# Substitutions in an antibody Fv against a YetF C-terminal domain-containing protein

The target was a YetF C-terminal domain-containing protein from Paenibacillus.

Target sequence: MPAQIKYASLPLPLIMNGKVMDKNLEQISQTRFWLKNQIQFRGLKHFKEINLCTLDHKGRMYIVTGE

Starting heavy (HC) and light (LC) chains, each numbered sequentially: VH: QVQLVQSGAEVKKPGSSVKVSCKASGGTSSNYVISWVRQAPGQGLEWMGWINIKSGNTNYAQKFQGRVIITADESSNTAYMELNSLKSEDTAVYYCAKRDIYYDYERRIITLDDILIWGQGTMVTVSS VL: DIVLTQTPLSLPVSLGDQASISCRSSQSLSNPYLGTNLHWYLQKPGQSPKLLIYKVSNRFSGVPDRFSGSGSGTDFTLKISRVEAEDLGVYFCSQDFQYEFATFGAGTKLELK

Structure prediction before any mutation:
Amino acid sequence: MPAQIKYASLPLPLIMNGKVMDKNLEQISQTRFWLKNQIQFRGLKHFKEINLCTLDHKGRMYIVTGE
Amino acid sequence: QVQLVQSGAEVKKPGSSVKVSCKASGGTSSNYVISWVRQAPGQGLEWMGWINIKSGNTNYAQKFQGRVIITADESSNTAYMELNSLKSEDTAVYYCAKRDIYYDYERRIITLDDILIWGQGTMVTVSS
Amino acid sequence: DIVLTQTPLSLPVSLGDQASISCRSSQSLSNPYLGTNLHWYLQKPGQSPKLLIYKVSNRFSGVPDRFSGSGSGTDFTLKISRVEAEDLGVYFCSQDFQYEFATFGAGTKLELK
Repeated sequence: MPAQIKYASLPLPLIMNGKVMDKNLEQISQTRFWLKNQIQFRGLKHFKEINLCTLDHKGRMYIVTGE
Repeated sequence: QVQLVQSGAEVKKPGSSVKVSCKASGGTSSNYVISWVRQAPGQGLEWMGWINIKSGNTNYAQKFQGRVIITADESSNTAYMELNSLKSEDTAVYYCAKRDIYYDYERRIITLDDILIWGQGTMVTVSS
Repeated sequence: DIVLTQTPLSLPVSLGDQASISCRSSQSLSNPYLGTNLHWYLQKPGQSPKLLIYKVSNRFSGVPDRFSGSGSGTDFTLKISRVEAEDLGVYFCSQDFQYEFATFGAGTKLELK
């Protein structure tokens, strides 16, 4: 098989309006424990502080906090 | 220019504790993580844990859980690593390393810098 | 636990030689969404580690283009196309997979024959 071309995908939401998108975590083979550690590293404590958390196709995590 | 300056070398007896400091200067970020890594003489690097200086959140390597306490003083931009119940195998150079976390106030976006900045190291010698 | 195994542990060279250092991970470091956080450092005697290559193949600012990184999955390589005296020291690979903990290879000492 020739080398596969990796398609750019839409950012994958992991948290929306403070709620964890469990199916999307399952898609990337990760847990709520992993996600908690990711936000705690960035200085947050609770998923409820987060309006939107996305993961782009290059593995960069973007976090938008609530008001 | 960001610099990490660590406290000076220490000589300790077995069973005692050591507390190493790491002061960040020259940076503009108020949100960053300090990681602690050690290197025994002639050996590789060993990760010990991290602290987010803004929140105080910590995570410790399993090997050091219960013996290491990582703390921070946000007002002085200083992190501390305390290692208790010292043994001769704890003789090592202890490094801190800093990773910045950026906040875009207009977009309210938190992003993570991929790059670490290292302190100069602190030699801790444990001997009778 | 992720173990990084470097080979060789000692690499004697003459100046001008090409050098190649391998880092093998006990489990895949690749993730389609999370990327590959495999990095290379150079440590000279009495100094802290200095970043050379981050995320497999990206040269850090100021790193000469004679340094290149490659690899995927479990197998990664650092190459130096023409070794200079300033390149001597100990090279470490590292991974900080998803920030749960970081691990380091044991190092490869690049030294003159």

All structures and outcomes were computed, not measured by experiment.

## HC W50T and HC I101Y

Following HC W50T and I101Y, the antibody was predicted to bind far more weakly than the starting design. HC Trp50 had rested against target Gln40 and Phe41, and HC Ile101 against target Arg42. The variant could not be placed reliably, so losing the large indole ring was only a plausible cause.

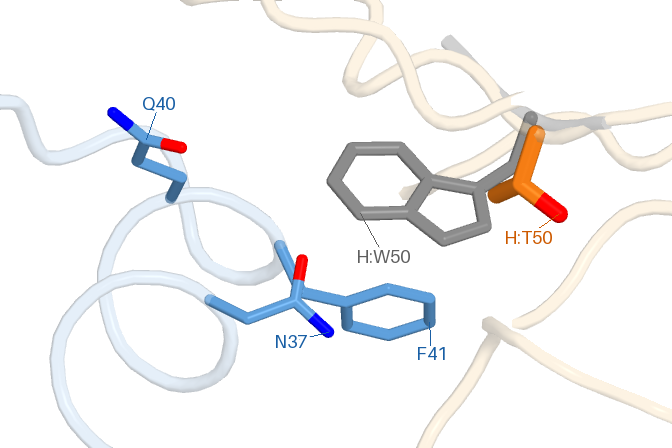
HC W50T overlaid on the earlier pose near target Asn37, Gln40 and Phe41, with the old side chain gray, the new orange and the target blue. Here and below, any dashes link polar atoms that lie close in one sampled model; the description keeps to bonds found in a majority of the models.

## HC N59D and HC I101F

With HC N59D and I101F, predicted affinity seemed about the same as at the start. HC Asp59 lost the hydrogen bond to target Asn37, while HC Phe101 reached target Phe41 as well as Arg42. The loss and gain may have cancelled.

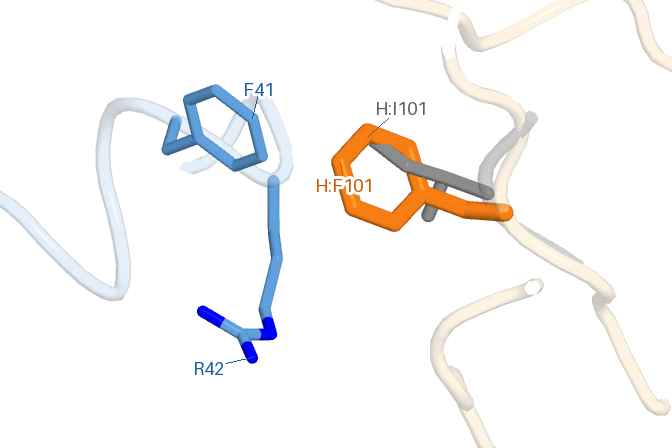
HC I101F beside target Phe41 and Arg42.

## LC L34Y and LC E100T

The LC L34Y and E100T variant was a better predicted binder than the start and became the current lead. Both old side chains had touched target Trp34. LC Tyr34 kept contact with target Leu55 and added Ile28 and Gly59, bonding to the latter backbone to backbone. LC Thr100 had no lasting contact, and the LC Phe97 backbone now bonded to target Trp34. Either substitution could have been responsible.

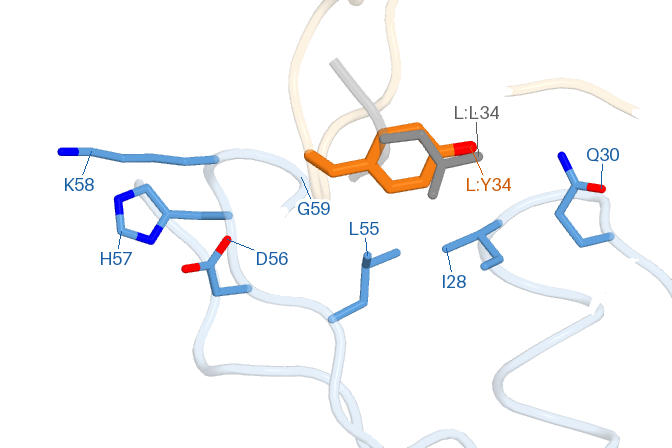
LC L34Y among target Ile28, Leu55 and Gly59.

## HC R99W and LC Y33E

Given HC R99W and LC Y33E, modelled binding dropped below the current lead's. HC Trp99 still lay against target Phe41. LC Glu33 retained a hydrogen bond to target Gln27 but gave up the ring's packing against Leu12, Gln27 and Ile28, and the backbone bond to His57. A carboxylate probably suited this partly hydrophobic patch poorly.

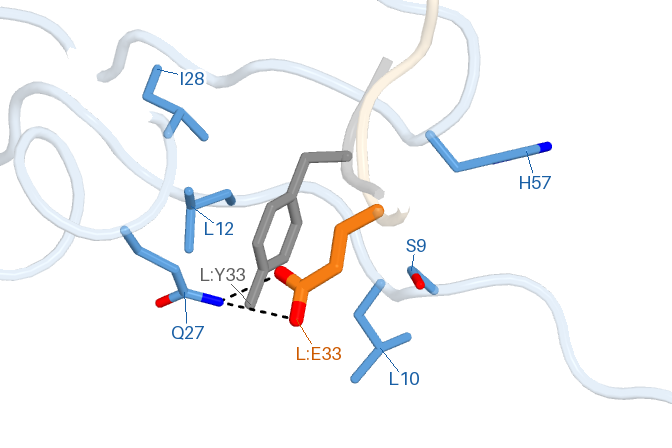
LC Y33E near target Leu12, Gln27, Ile28 and His57.

## HC I110V and LC Y99R

On this prediction, HC I110V with LC Y99R would make binding weaker. The shorter HC Val110 kept its backbone bond to target Ile63 and contact with Arg42, but no longer packed against Leu44 or Ile63. LC Arg99 left target Phe33 and only grazed the surface. Lost nonpolar contact at either site could explain the decline.

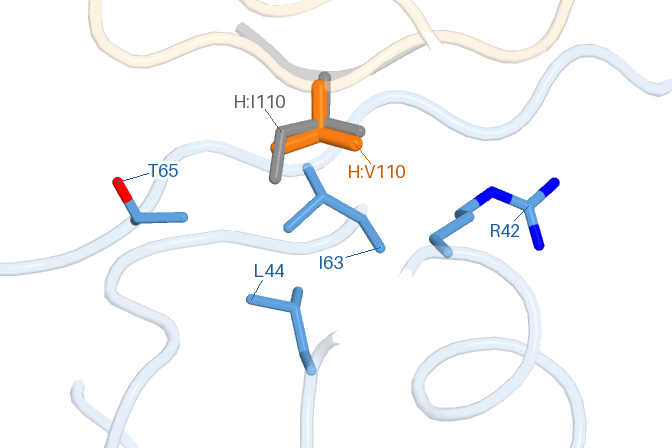
HC I110V with target Arg42, Leu44, Ile63 and Thr65.

## HC N52S and LC Y99D

Following HC N52S and LC Y99D, the antibody was expected to bind more weakly. HC Ser52 lost asparagine's hydrogen bond to the target Phe41 backbone, perhaps for lack of reach, and HC Asn31 lost its bond to the target Arg42 backbone. A new salt bridge from LC Asp99 to target Arg42 apparently did not compensate.

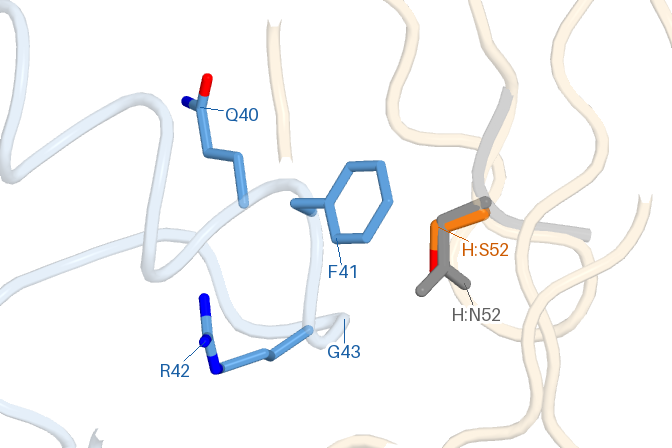
HC N52S beside target Gln40 through Gly43.

## HC N57D and HC L112W

With HC N57D and L112W, computed affinity was far lower than the current lead's. HC Asn57 had hydrogen-bonded to the backbone of target Gln40 and Leu44. Aspartate, which lacks the amide's donor group, lost those bonds while forming a salt bridge with target Lys45. HC Trp112, possibly too bulky, lost leucine's packing against target Phe41 and Arg42.

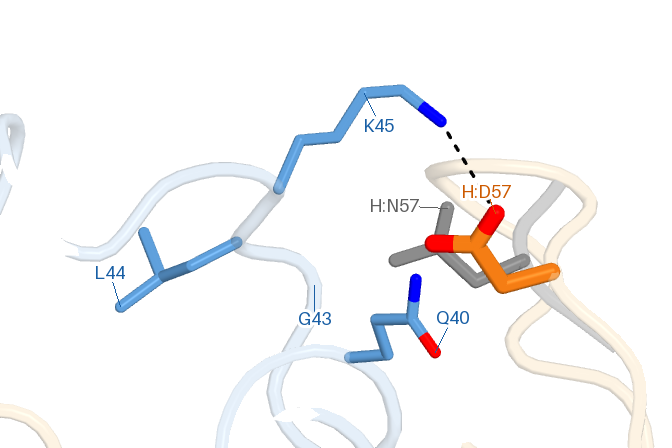
HC N57D near target Gln40, Leu44 and Lys45.

## LC Y33Q and LC F101L

The LC Y33Q and F101L variant was modelled as a worse binder than the current lead. LC Gln33 bonded to the backbone of target Leu10 and His57 but lacked tyrosine's packing, and LC Leu101 lost contact with target Phe41. Removing aromatic surface was the likely cost.

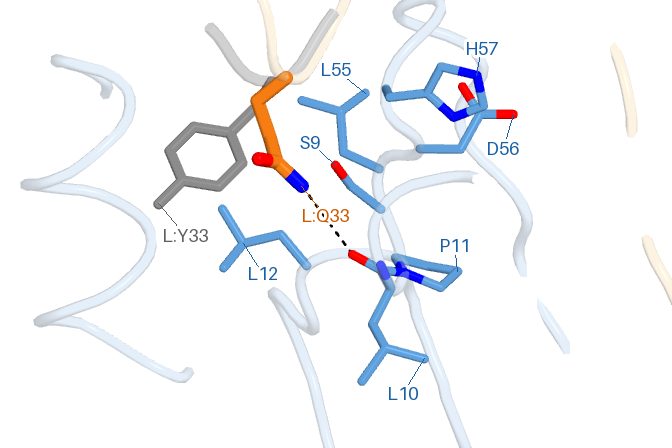
LC Y33Q near target Leu10, Leu12 and His57.

## LC Y34N and LC K55S

Given LC Y34N and K55S, predicted binding stayed about level, and the current lead was retained. LC Asn34 merely brushed target Gly59, and LC Ser55 lost the bond to the target Lys58 backbone. New contacts from HC Tyr103, Arg108 and Ile110 to target Thr65 may have compensated. LC Tyr34 thus appeared replaceable.

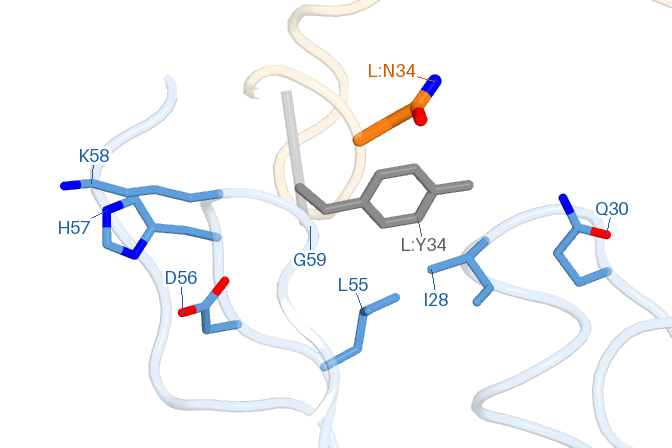
LC Y34N among target Ile28, Leu55 and Gly59.

## HC W50L and HC R99F

On this prediction, HC W50L with R99F would make binding far weaker. Both original residues had pressed against target Phe41, and the variant had no trustworthy pose. Hydrophobic character alone was seemingly no substitute for their shapes.

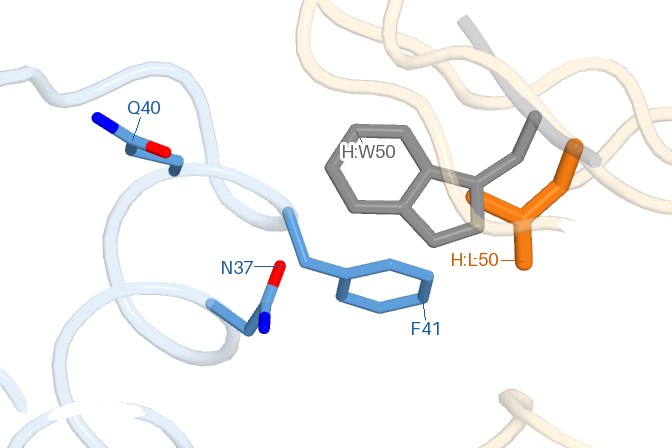
HC W50L with target Asn37, Gln40 and Phe41.

## LC Q98N

Following LC Q98N, the antibody was predicted to bind about as strongly as before, so glutamine stayed. The shorter amide lost the hydrogen bond to target Gln30, suggesting that this bond mattered little or was offset by new contacts, such as LC Asn31 against target Ile28.

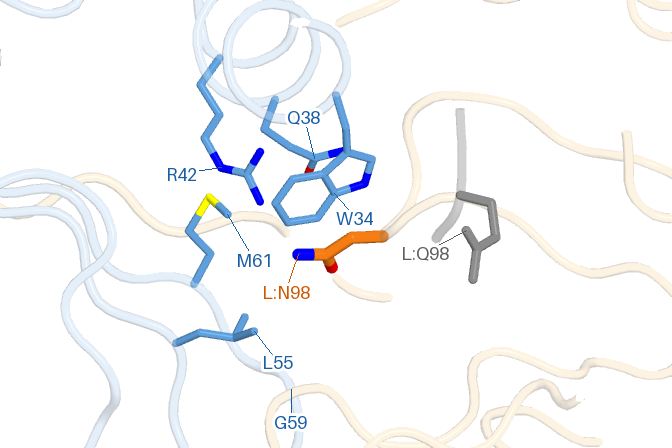
LC Q98N near target Trp34, Gln38 and Gly59, with the old binder overlaid on the new pose.

## HC W50S and HC N52E

With HC W50S and N52E, predicted affinity was far below the current lead's. These substitutions removed the ring lying against target Gln40 and Phe41 and the amide bonded to the Phe41 backbone. No dependable pose emerged to show what replaced those contacts.

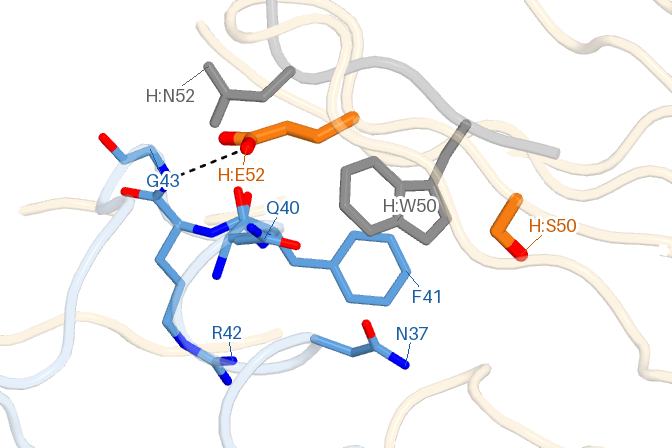
HC W50S and N52E near target Gln40, Phe41 and Gly43.

## HC I109L and LC Y99V

The HC I109L and LC Y99V variant was about as good a predicted binder as the current lead and was not kept. HC Leu109 preserved packing against target Tyr62, while LC Val99 met target Phe41 instead of Phe33. Both sites seemed to tolerate these nonpolar replacements.

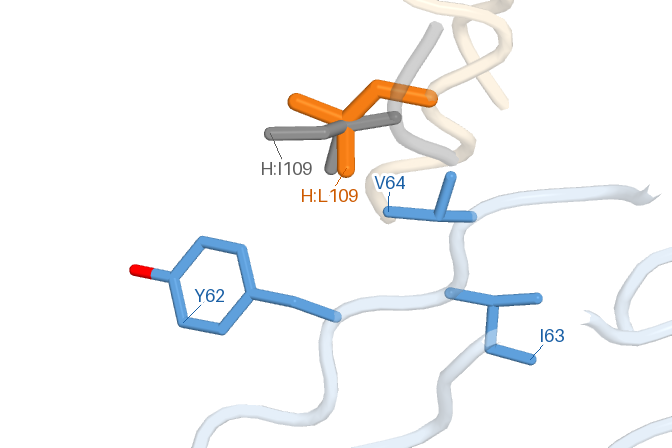
HC I109L beside target Tyr62, Ile63 and Val64.

## LC F97D

Given LC F97D, modelled binding rose, and this variant became the current lead. LC Phe97 had bonded to target Trp34 only through its backbone, whereas LC Asp97 hydrogen-bonded to target Gln30 and Trp34. Their amide and indole groups are donors, which probably suited a carboxylate. Nearby, LC Pro32 gained contact with target Ile28.

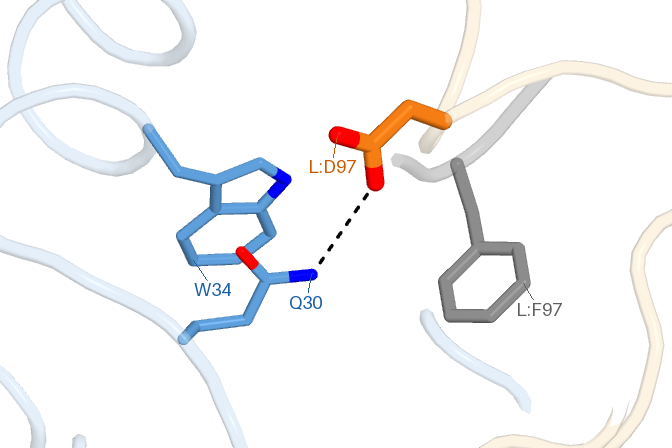
LC F97D with target Gln30 and Trp34.

## HC I110L and LC N31S

On this prediction, HC I110L with LC N31S would weaken binding. HC Leu110 held on to target Ile63 but lost Arg42, Leu44 and Thr65, suggesting that branching mattered as well as size. LC Ser31 also lost a hydrogen bond to the target Ile28 backbone, so the cause remained ambiguous.

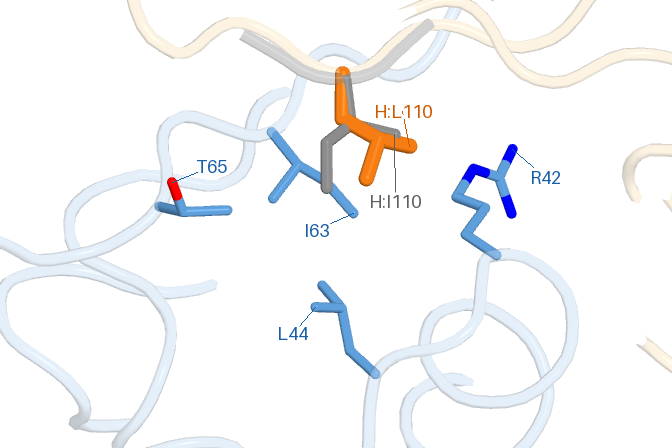
HC I110L among target Arg42, Leu44, Ile63 and Thr65.

## HC S29F and HC I101V

Following HC S29F and I101V, the antibody was predicted to bind more strongly and became the current lead. HC position 29 made no persistent target contact before or after, and HC Val101 touched target Arg42 as isoleucine had, so direct contacts did not explain the gain. The loops may have resettled: HC Tyr103 now bonded to the target Arg42 backbone in place of HC Asn31, and HC Arg108 and Ile109 packed against target Thr65 and Tyr62, respectively.

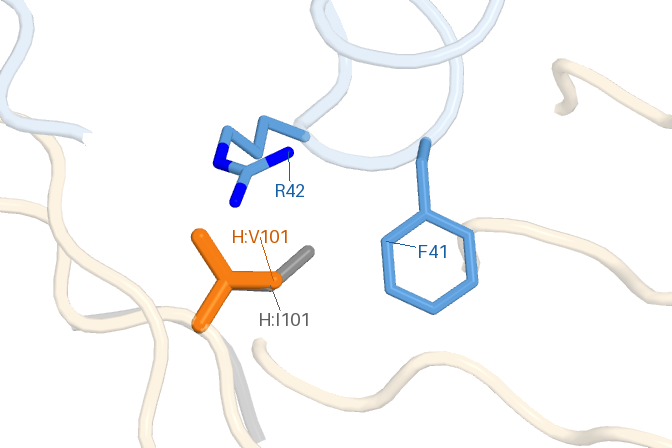
HC I101V beside target Phe41 and Arg42.

## HC N59Q

With HC N59Q, computed affinity was about the same, leaving the current lead in place. The longer amide still hydrogen-bonded to target Asn37, apparently an equivalent interaction.

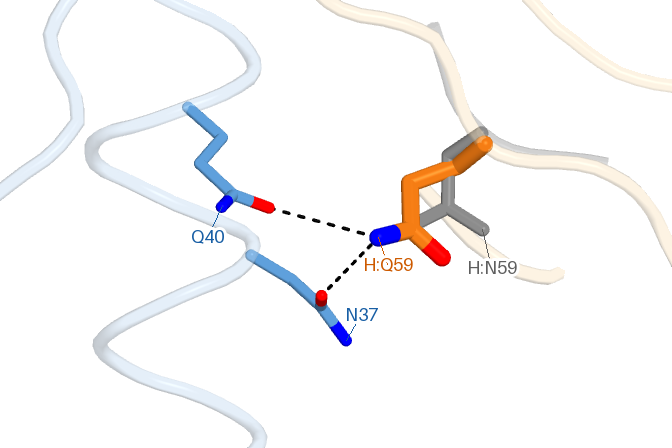
HC N59Q near target Asn37 and Gln40.

## HC N52L

The HC N52L variant was a far worse predicted binder than the current lead. Leucine touched target Arg42 and Gly43, but its side chain could not hydrogen-bond to the Phe41 backbone. HC Ser55 also lost contact with target Gly43, and HC Asn57 lost its packing against target Gln40 and its bond to Leu44. HC Asn52 therefore probably helped position its loop.

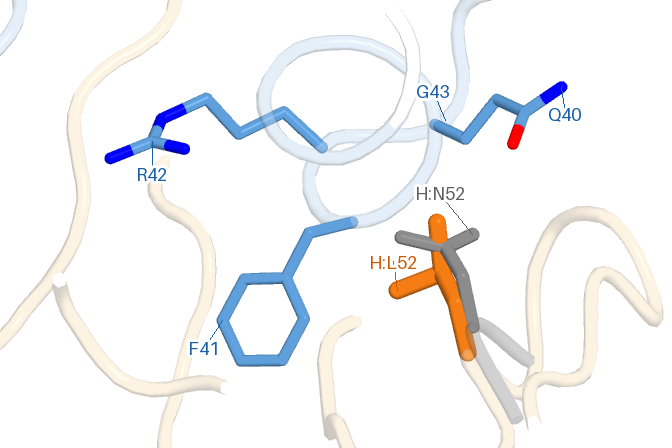
HC N52L beside target Gln40 through Gly43.

## The final design and what the predictions favored

The best design carried HC S29F and I101V with LC L34Y, F97D and E100T. It was predicted to bind far better than the start, through a confidently modelled interface.

Final sequences: VH: QVQLVQSGAEVKKPGSSVKVSCKASGGTFSNYVISWVRQAPGQGLEWMGWINIKSGNTNYAQKFQGRVIITADESSNTAYMELNSLKSEDTAVYYCAKRDVYYDYERRIITLDDILIWGQGTMVTVSS VL: DIVLTQTPLSLPVSLGDQASISCRSSQSLSNPYYGTNLHWYLQKPGQSPKLLIYKVSNRFSGVPDRFSGSGSGTDFTLKISRVEAEDLGVYFCSQDDQYTFATFGAGTKLELK

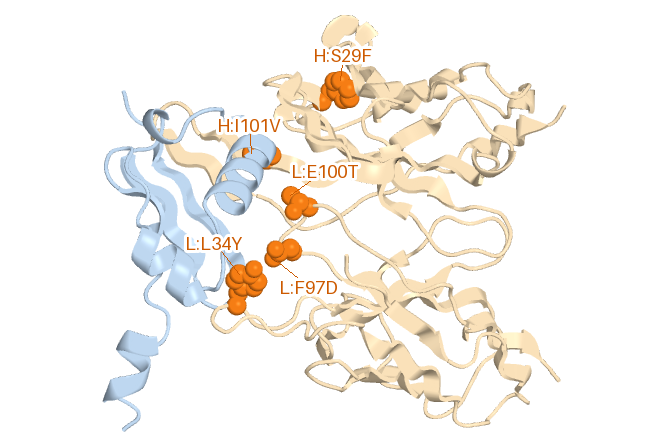
The final complex, with the target pale blue, the binder pale orange and the substituted side chains as orange spheres.

Around target Gln40 to Leu44, the predictions favored a large aromatic ring at HC Trp50, amides that bond to the target backbone at HC Asn52 and Asn57, and aliphatic packing from HC Val101, Ile110 and Leu112. Of these, only HC Asn52 was tested alone. On the light chain, they favored aromatic LC Tyr33 against target Leu12 and Ile28, and a hydrogen-bond acceptor, LC Asp97, by target Gln30 and Trp34.

The predictions argued against shrinking HC Trp50, reshaping HC Ile110, stripping the ring from LC Tyr33 or replacing the amides of HC Asn52 and Asn57. Neither new salt bridges nor added nonpolar contact rescued variants that had lost those amides' bonds to the target backbone.